# An antibody Fv against an archaeal Nmd3 N-terminal domain

## The starting interface

The target was an Nmd3 N-terminal domain-containing protein from a Candidatus Woesearchaeota archaeon.

Target sequence: MTLYANDQYFEAKLQLRPNNKEVLDFVYAQIENRNDCLIAKEEKLKTGIDLYLTSQKFTQILGRRLKKKFGGIMILSRSLYGVNRMTSKKVYRVTVLFRLEKKDI

Starting Fv: VH: EVQLVESGGGLVQPGGSLRLSCAASGFTLSQYFMTWVRQAPGKGLEWVSVIYLLDSTYYADSVKGRFTISRHNSKNTLFLQMNSLRAEDTAVYYCARRNQNPGGGVWGQGTTVTVSS VL: DIQMTQSPSSLSASVGDRVTITCRASQSIDTFLNWYQQKPGKAPKLLIFAADNLATGAPSRFSGSGSGTDFTLTISSLQPEDFATYYCQQSVNSPRRTFGQGTKLEIK

A model of the two together, with the target as the first chain:
Amino acid sequence: MTLYANDQYFEAKLQLRPNNKEVLDFVYAQIENRNDCLIAKEEKLKTGIDLYLTSQKFTQILGRRLKKKFGGIMILSRSLYGVNRMTSKKVYRVTVLFRLEKKDI
Amino acid sequence: EVQLVESGGGLVQPGGSLRLSCAASGFTLSQYFMTWVRQAPGKGLEWVSVIYLLDSTYYADSVKGRFTISRHNSKNTLFLQMNSLRAEDTAVYYCARRNQNPGGGVWGQGTTVTVSS
Amino acid sequence: DIQMTQSPSSLSASVGDRVTITCRASQSIDTFLNWYQQKPGKAPKLLIFAADNLATGAPSRFSGSGSGTDFTLTISSLQPEDFATYYCQQSVNSPRRTFGQGTKLEIK
């Protein structure tokens, strides 16, 4: 059972720059064709779109697929989200930035 | 337990309007991509419209400018406002929760729209 | 637009037969292909997603294969409840979706 009632439940952020219809359509198709990655939240910005996803692994795969499909730049970063008090393990969130180079597709 | 129920179909003259409703139960509608798909009598399936989490909306070319998808989060209900109806809009209209399997792919049983003079 | 062409348009088969239905896309859609089953008077039901993944609740006798432009739905041993119309659907052009014209399966 996937808990989907809380939009704070995510593991990764995918940043798409700029806002481009073909890029966004491709991302939606990639996510909709699997059962292990959901979109917890979307944010539309002047500069692009941020998607908050429930799979760190797939978000990284998706960044690589975007670069292969469209060219451009993929940047991966990690940020500390918290520390699990039971295990003392650090909990990270992954951010993948995909920046489309200037071309009309 | 997850359920979608369409309503608001009926007989309407060309140029008329109808508003379809789709009541969701067992899940929070605003957390999913929601879509309308139609099927003309004896024909195949045709995608009509989708609404995404930030209320981005998309339409098939055949309905763009005439149909509007929307939702009312406090009522957990999806809507399709259909204006300037034409005979070719005659179909069973299904609402569906779209965003993948296994939690995706929930469909209503449909509501029938008949556009006839 | 991406056109989806199913073959055959209809067929009759006996209980226990192995049935194969094909779907061809007018351009590559990678593995972004779903299969739906629709019984008369009912809403469509997802059987296969992403070309070869069985949907939750779908019988294991259904399987899918293919990538690119050529895709196959197979029923390994046909059952009486499998009489229905089957649709393939591309999802590479999300948010847009395009369905094949359907394949009507009749059981004798």

Every structure and binding outcome here was computed, not measured. Binder residues carry H: or L: for the heavy or light chain and are numbered sequentially along each; unprefixed residues are the target's.

The Fv lay along the target helix spanning K21 to N33. H:F33, H:Y52 and L:S94 met Y28, while H:R98 and L:R97 formed salt bridges with E32. L:F32, L:A50 and L:S91 surrounded N33, and L:F49 and CDR-H3 covered the following loop. H:L53 and H:L54 reached the strand bearing E42.

## Along the helix

Under the substitutions of round 1, H:Q100A, L:F32R, L:A50R and L:R97K, predicted binding was worse. H:Q100 had rested against E32, R34 and L38, L:F32 against Q30 and N33, and L:A50 against N33, while L:R97 had paired with E32. The variant could not be placed reliably, so no single loss could be blamed.

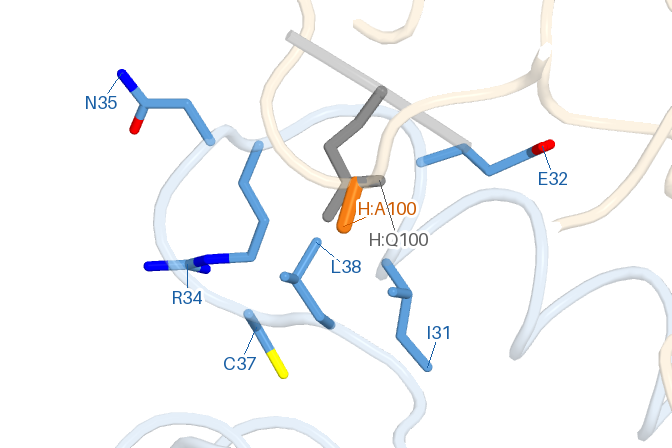
H:Q100A laid onto the earlier pose near E32, R34 and L38, with the old side chain gray, the new one orange and target residues blue. Dashes in these pictures mark polar contacts in a single prediction; some don't hold up in repeat predictions, and the text doesn't count them.

Round 2 introduced H:Y32L and L:P95V, and the modelled hold on the target loosened. H:Y32 had made no steady contact, whereas L:P95 had leaned on D25. No dependable pose emerged; either substitution may have disturbed the shape of its loop.

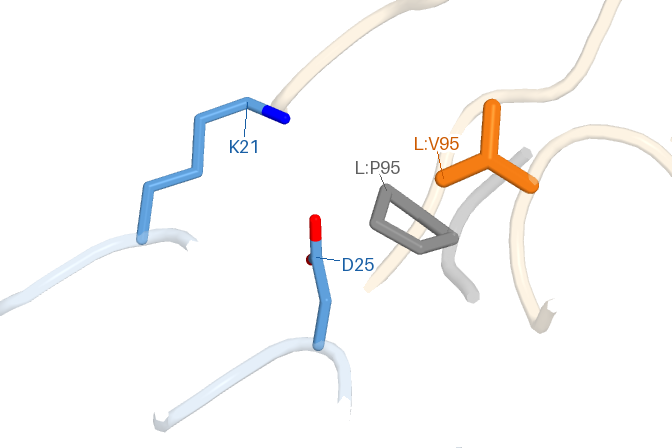
L:P95V with target K21 and D25.

Carrying H:Y52W and L:P95S in round 3, the Fv was predicted to be a far stronger binder, and both were kept. The tyrosine had touched only Y28, but the larger tryptophan spread across K21, L24, D25 and Y28. L:S95 hydrogen-bonded to D25 through its hydroxyl and backbone, neither of which proline could do.

The pose shifted: H:L54 reached I49, the backbones of H:T57 and L:S94 bonded to K21 and D25 respectively, and H:L53 left I39. Broader packing and better partners for D25 both plausibly helped, but their shares were not separated.

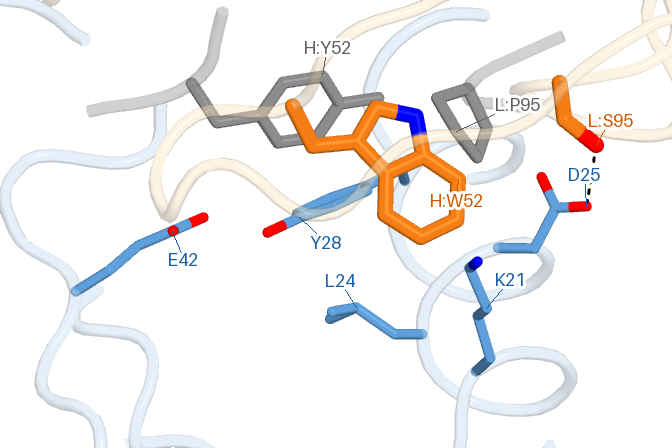
H:Y52W and L:P95S with target K21, L24, D25 and Y28.

## Around E32 and N33

In round 4, H:S30R with L:S91D signalled a large loss of predicted affinity against the best design so far. H:S30 had lacked a steady contact, and L:S91 had only grazed A29 and N33. The variant found no convincing pose, perhaps because aspartate brought a charge into a confined spot.

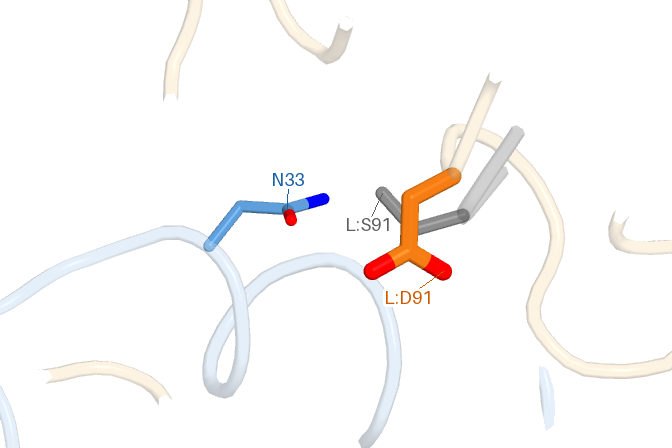
L:S91D with target N33.

Under round 5's H:F33E, H:P102I, L:T31R and L:S91Y, computed binding was far worse. H:F33 had packed against M1, Y28 and E32; the other positions had only brushed the stretch from A29 to R34. The pose became uncertain. A glutamate beside E32 or a bulky ring beside N33 could each have been responsible.

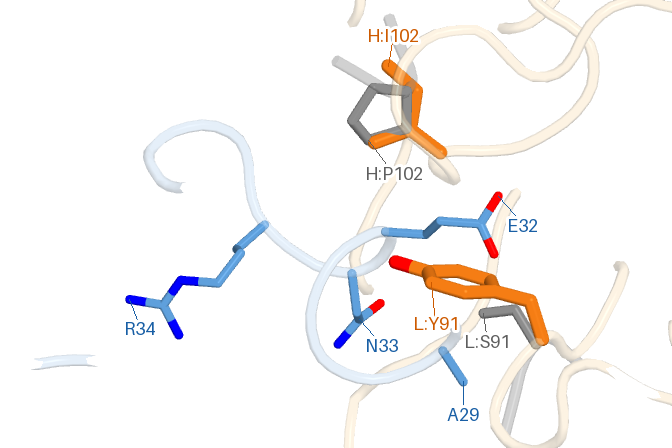
H:P102I and L:S91Y laid onto the earlier pose near A29, E32, N33 and R34.

Round 6 made H:R98S alone, leaving the modelled hold about the same, and it was not kept. The salt bridge to E32 dwindled to a faint touch. H:L53 regained I39, and L:S95 replaced H:T57 as a hydrogen-bond partner of K21. The bridge therefore seemed dispensable, possibly because L:R97 also served E32.

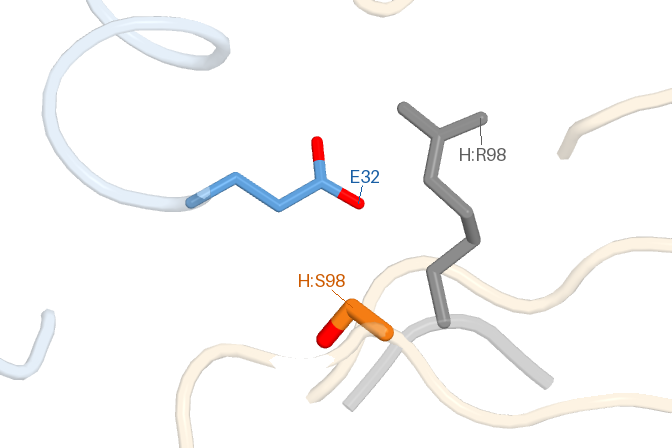
H:R98S with target E32.

## CDR-L2, away from the target

With L:A55E in round 7, the Fv was predicted to bind more strongly, and the substitution was carried forward. Neither alanine nor glutamate contacted the target steadily. K21 again exchanged its bond to H:T57 for one to L:S95, but that had also happened in round 6 without benefit. The contacts did not explain the gain.

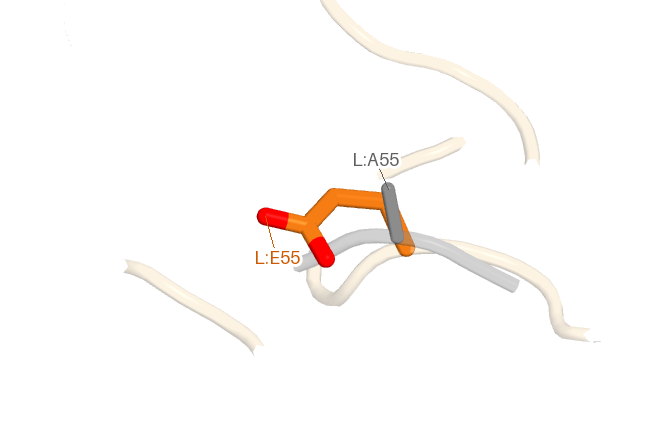
L:A55E, with no target residue close enough to be drawn.

## The K21 and D25 end of the helix

Round 8's H:Y58N and L:S94K pointed to a large drop in predicted affinity. H:Y58 had lain against K21, and L:S94 had bonded to D25 and E32 while touching Y28. No reliable pose remained. Lysine might have suited those acids in charge, yet been too long for the space.

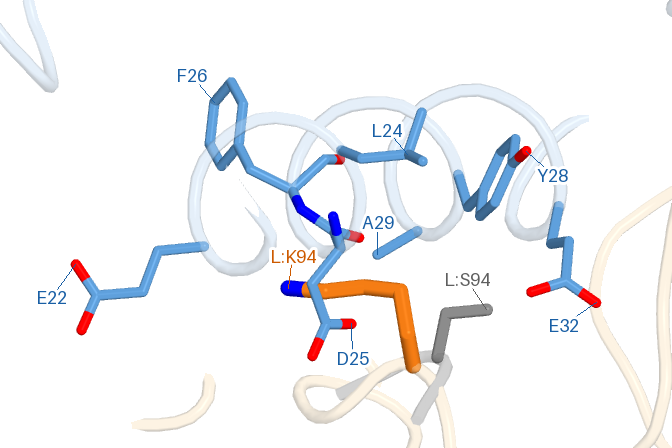
L:S94K laid onto the earlier pose near D25, Y28, A29 and E32.

Under H:Y58V alone, in round 9, modelled binding was far worse, and the Fv could not be confidently placed. A tyrosine ring offers a flat face for a lysine's hydrocarbon stem and positive tip. Short, branched valine presumably could not provide that support for K21.

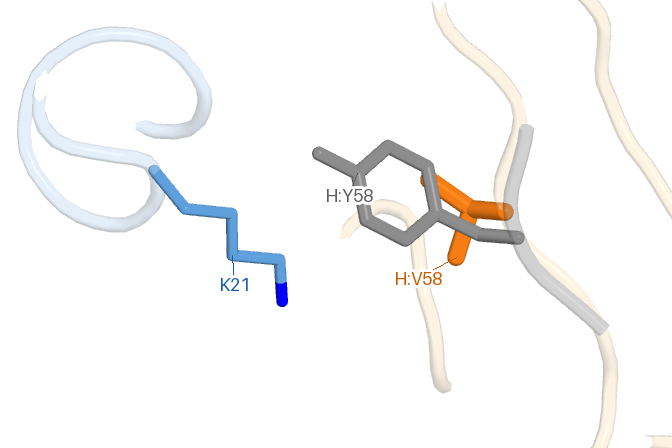
H:Y58V laid onto the earlier pose near K21.

Round 10 paired H:Y58I with L:S95N, and the predicted hold was far looser. The pair replaced both the ring against K21 and the serine bonded to K21 and D25, leaving no settled pose. Asparagine, valine and isoleucine at H:58 had all accompanied large losses, suggesting a need for the ring, although only valine was tested alone.

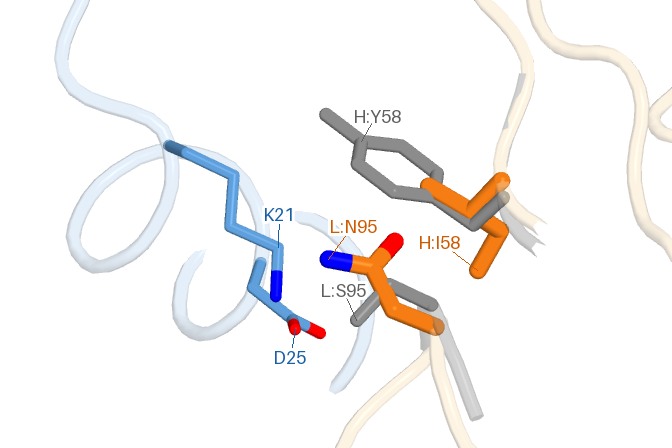
L:S95N and H:Y58I laid onto the earlier pose near K21 and D25.

Carrying H:Q31V, H:W52F, H:R98K and L:S94V in round 11, the Fv was expected to bind far more weakly. H:F52 kept Y28 but lost L24 and D25. L:V94 traded hydrogen bonds to D25 and E32 for packing on D25, Y28 and A29. H:K98 scarcely reached E32, and H:V31, at a previously free position, merely grazed D7 and I39.

As the pose shifted, H:F33 gained I39, H:Y58 moved from K21 to D25, and L:S95 lost its K21 bond and its backbone bond to D25. The new contacts apparently did not repay the lost ones.

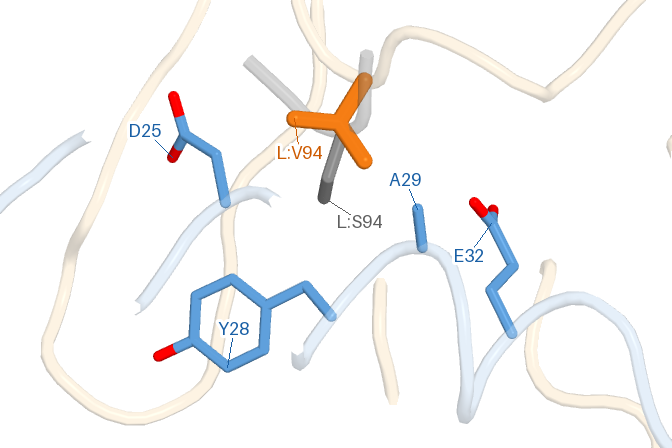
L:S94V with target D25, Y28, A29 and E32.

## The flanks of the helix

In round 12, L:A50H alone brought a large predicted loss of affinity. Alanine had just touched N33, and histidine gave no trustworthy pose. The light contact may have concealed a space too tight for a ring.

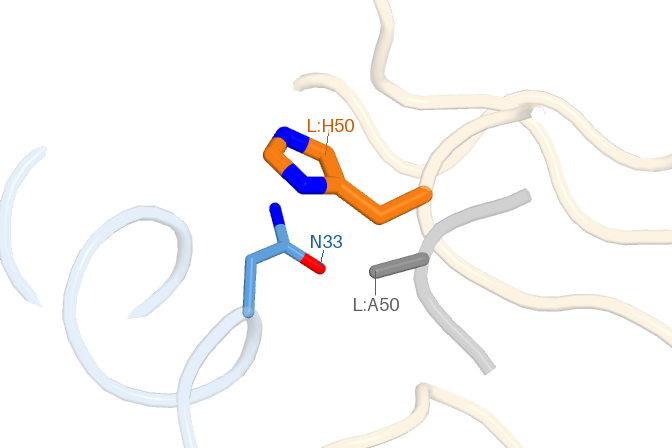
L:A50H with target N33.

Under round 13's L:F32Y and L:S95A, computed binding was far worse, again without a clear pose. L:F32 had covered Q30 and N33, and L:S95 had bonded to K21 and D25. One substitution added a hydroxyl to a packed ring and the other removed a bonding hydroxyl; either could have mattered.

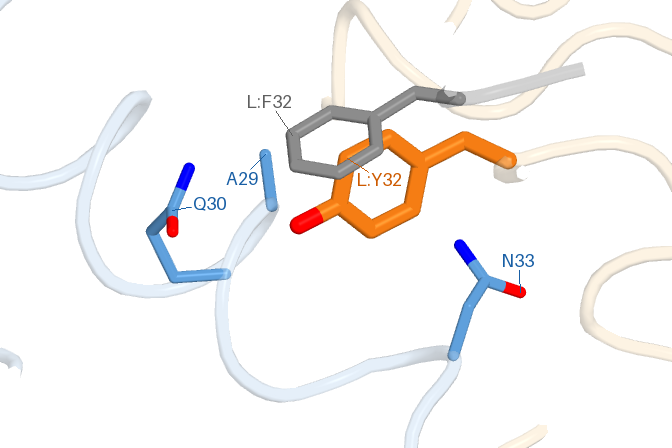
L:F32Y with target A29, Q30 and N33.

Round 14 combined H:F33M, H:L54V, H:R98K and L:F32L, and the modelled hold loosened greatly. It removed the rings against Y28 and E32 and against Q30 and N33, shortened the leucine reaching E42, K44 and I49, and altered an E32 salt bridge. With no reliable pose, reduced packing was only a plausible explanation.

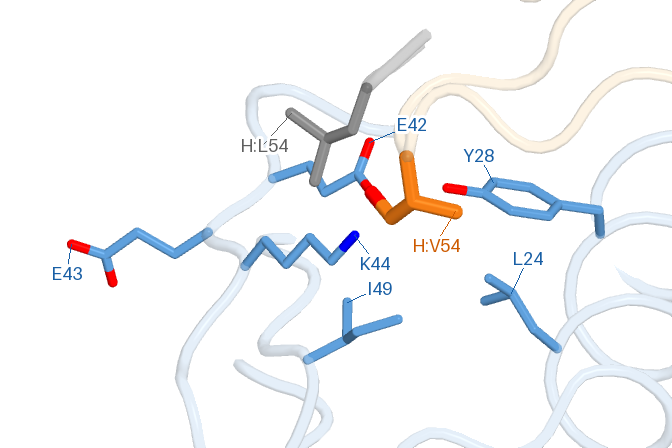
H:L54V with target E42, K44 and I49.

## The end of the helix, its loop and the strand

Carrying H:Q31S, H:N99R, H:Q100R and L:N93S in round 15, the Fv was predicted to be a stronger binder, and all were kept. H:R99 bonded to the E32 backbone, where asparagine had made no steady contact. H:R100 preserved glutamine's bond to the I39 backbone and added packing on L38. L:S93 turned a faint touch on D25 into a hydrogen bond, while H:31 stayed off the target. Arginine's reach suits exposed backbone carbonyls, but no substitution was isolated.

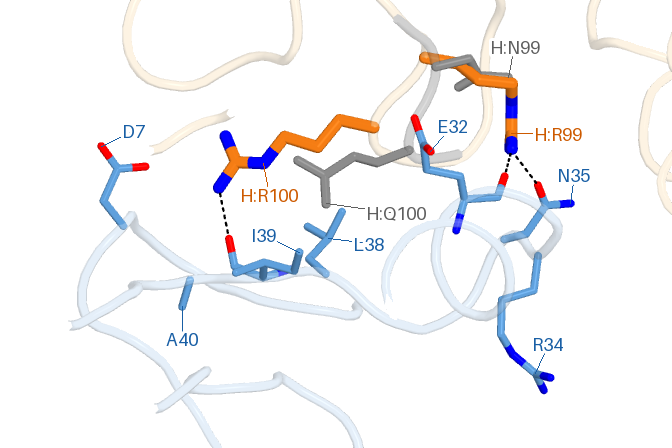
H:Q100R and H:N99R with target E32, L38 and I39.

Round 16's L:S91V signalled a large fall in predicted affinity. Serine had by then been bonding to N33 through both backbone and side chain; valine only brushed A29 and N33. H:F33 lost E32, and H:L53 left I39 and E42 for Y28. H:W52 gained K21 and H:R100 a salt bridge to E42, evidently without compensating. Together with the aspartate and tyrosine variants, this suggested that the site preferred a small, neutral, polar residue.

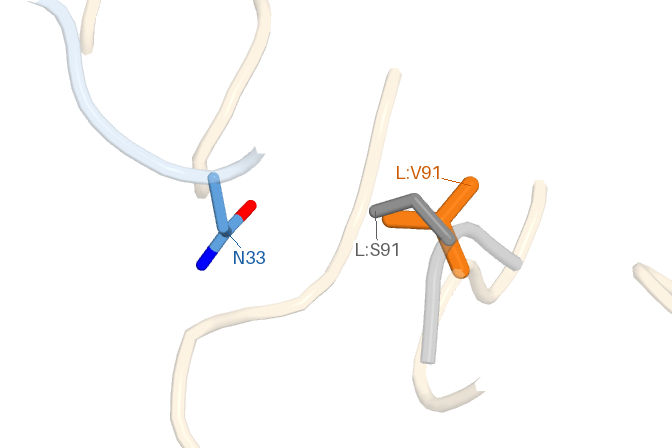
L:S91V with target N33.

Under round 17's H:F33M, H:L53R, L:F49E and L:V92S, modelled binding was far worse. H:F33 had packed against Y28 and E32, H:L53 against I39 and E42, and L:F49 against R34 and N35, while L:V92 had grazed A29. No pose was convincing. The new charges looked complementary to E42 and R34, but may not have replaced the hydrophobic packing.

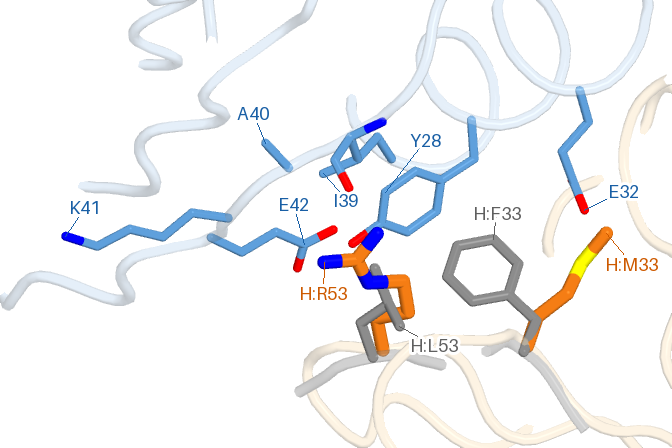
H:L53R and H:F33M laid onto the earlier pose near Y28, E32, I39 and E42.

## The resulting design

The best design overall came from round 15 and carried H:Q31S, H:Y52W, H:N99R, H:Q100R, L:A55E, L:N93S and L:P95S. It was predicted to bind far better than the start, with a confidently modelled interface.

Final Fv: VH: EVQLVESGGGLVQPGGSLRLSCAASGFTLSSYFMTWVRQAPGKGLEWVSVIWLLDSTYYADSVKGRFTISRHNSKNTLFLQMNSLRAEDTAVYYCARRRRNPGGGVWGQGTTVTVSS VL: DIQMTQSPSSLSASVGDRVTITCRASQSIDTFLNWYQQKPGKAPKLLIFAADNLETGAPSRFSGSGSGTDFTLTISSLQPEDFATYYCQQSVSSSRRTFGQGTKLEIK

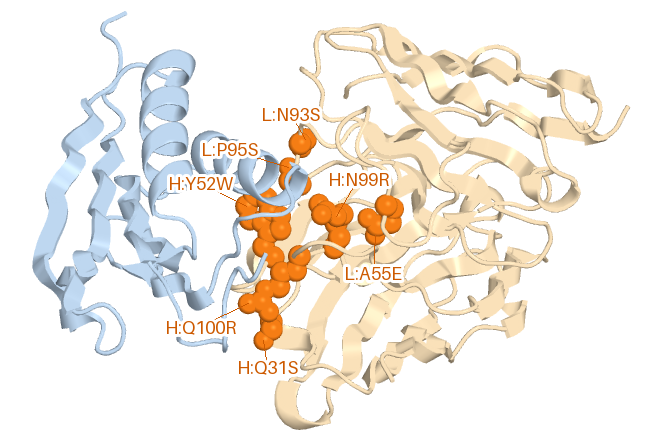
The final complex, with the target pale blue, the binder pale orange and side chains that differ from the start as orange spheres.

## What the target wants

The predictions favored aromatic cover along the helix: H:Y58 on K21, H:W52 across L24, D25 and Y28, H:F33 on Y28 and E32, and L:F32 on Q30 and N33. They also favored small hydrogen-bonding residues, with serines at L:93 to L:95 around D25 and at L:91 against N33. E32 was served by L:S94 and L:R97, while its bridge to H:R98 appeared optional.

Beyond the helix, the favored design kept L:F49 on R34 and N35 and leucines at H:53 and H:54 against I39 and the strands. Arginines at H:99 and H:100 reached the target's backbone.

The clearest things to avoid, each tested alone, were valine in place of the H:58 ring or the L:91 hydroxyl, and histidine's bulk at L:50. On weaker evidence from combined substitutions, the predictions also disfavored replacing the other rings, altering the D25-binding serines, or trading hydrophobic packing for charge.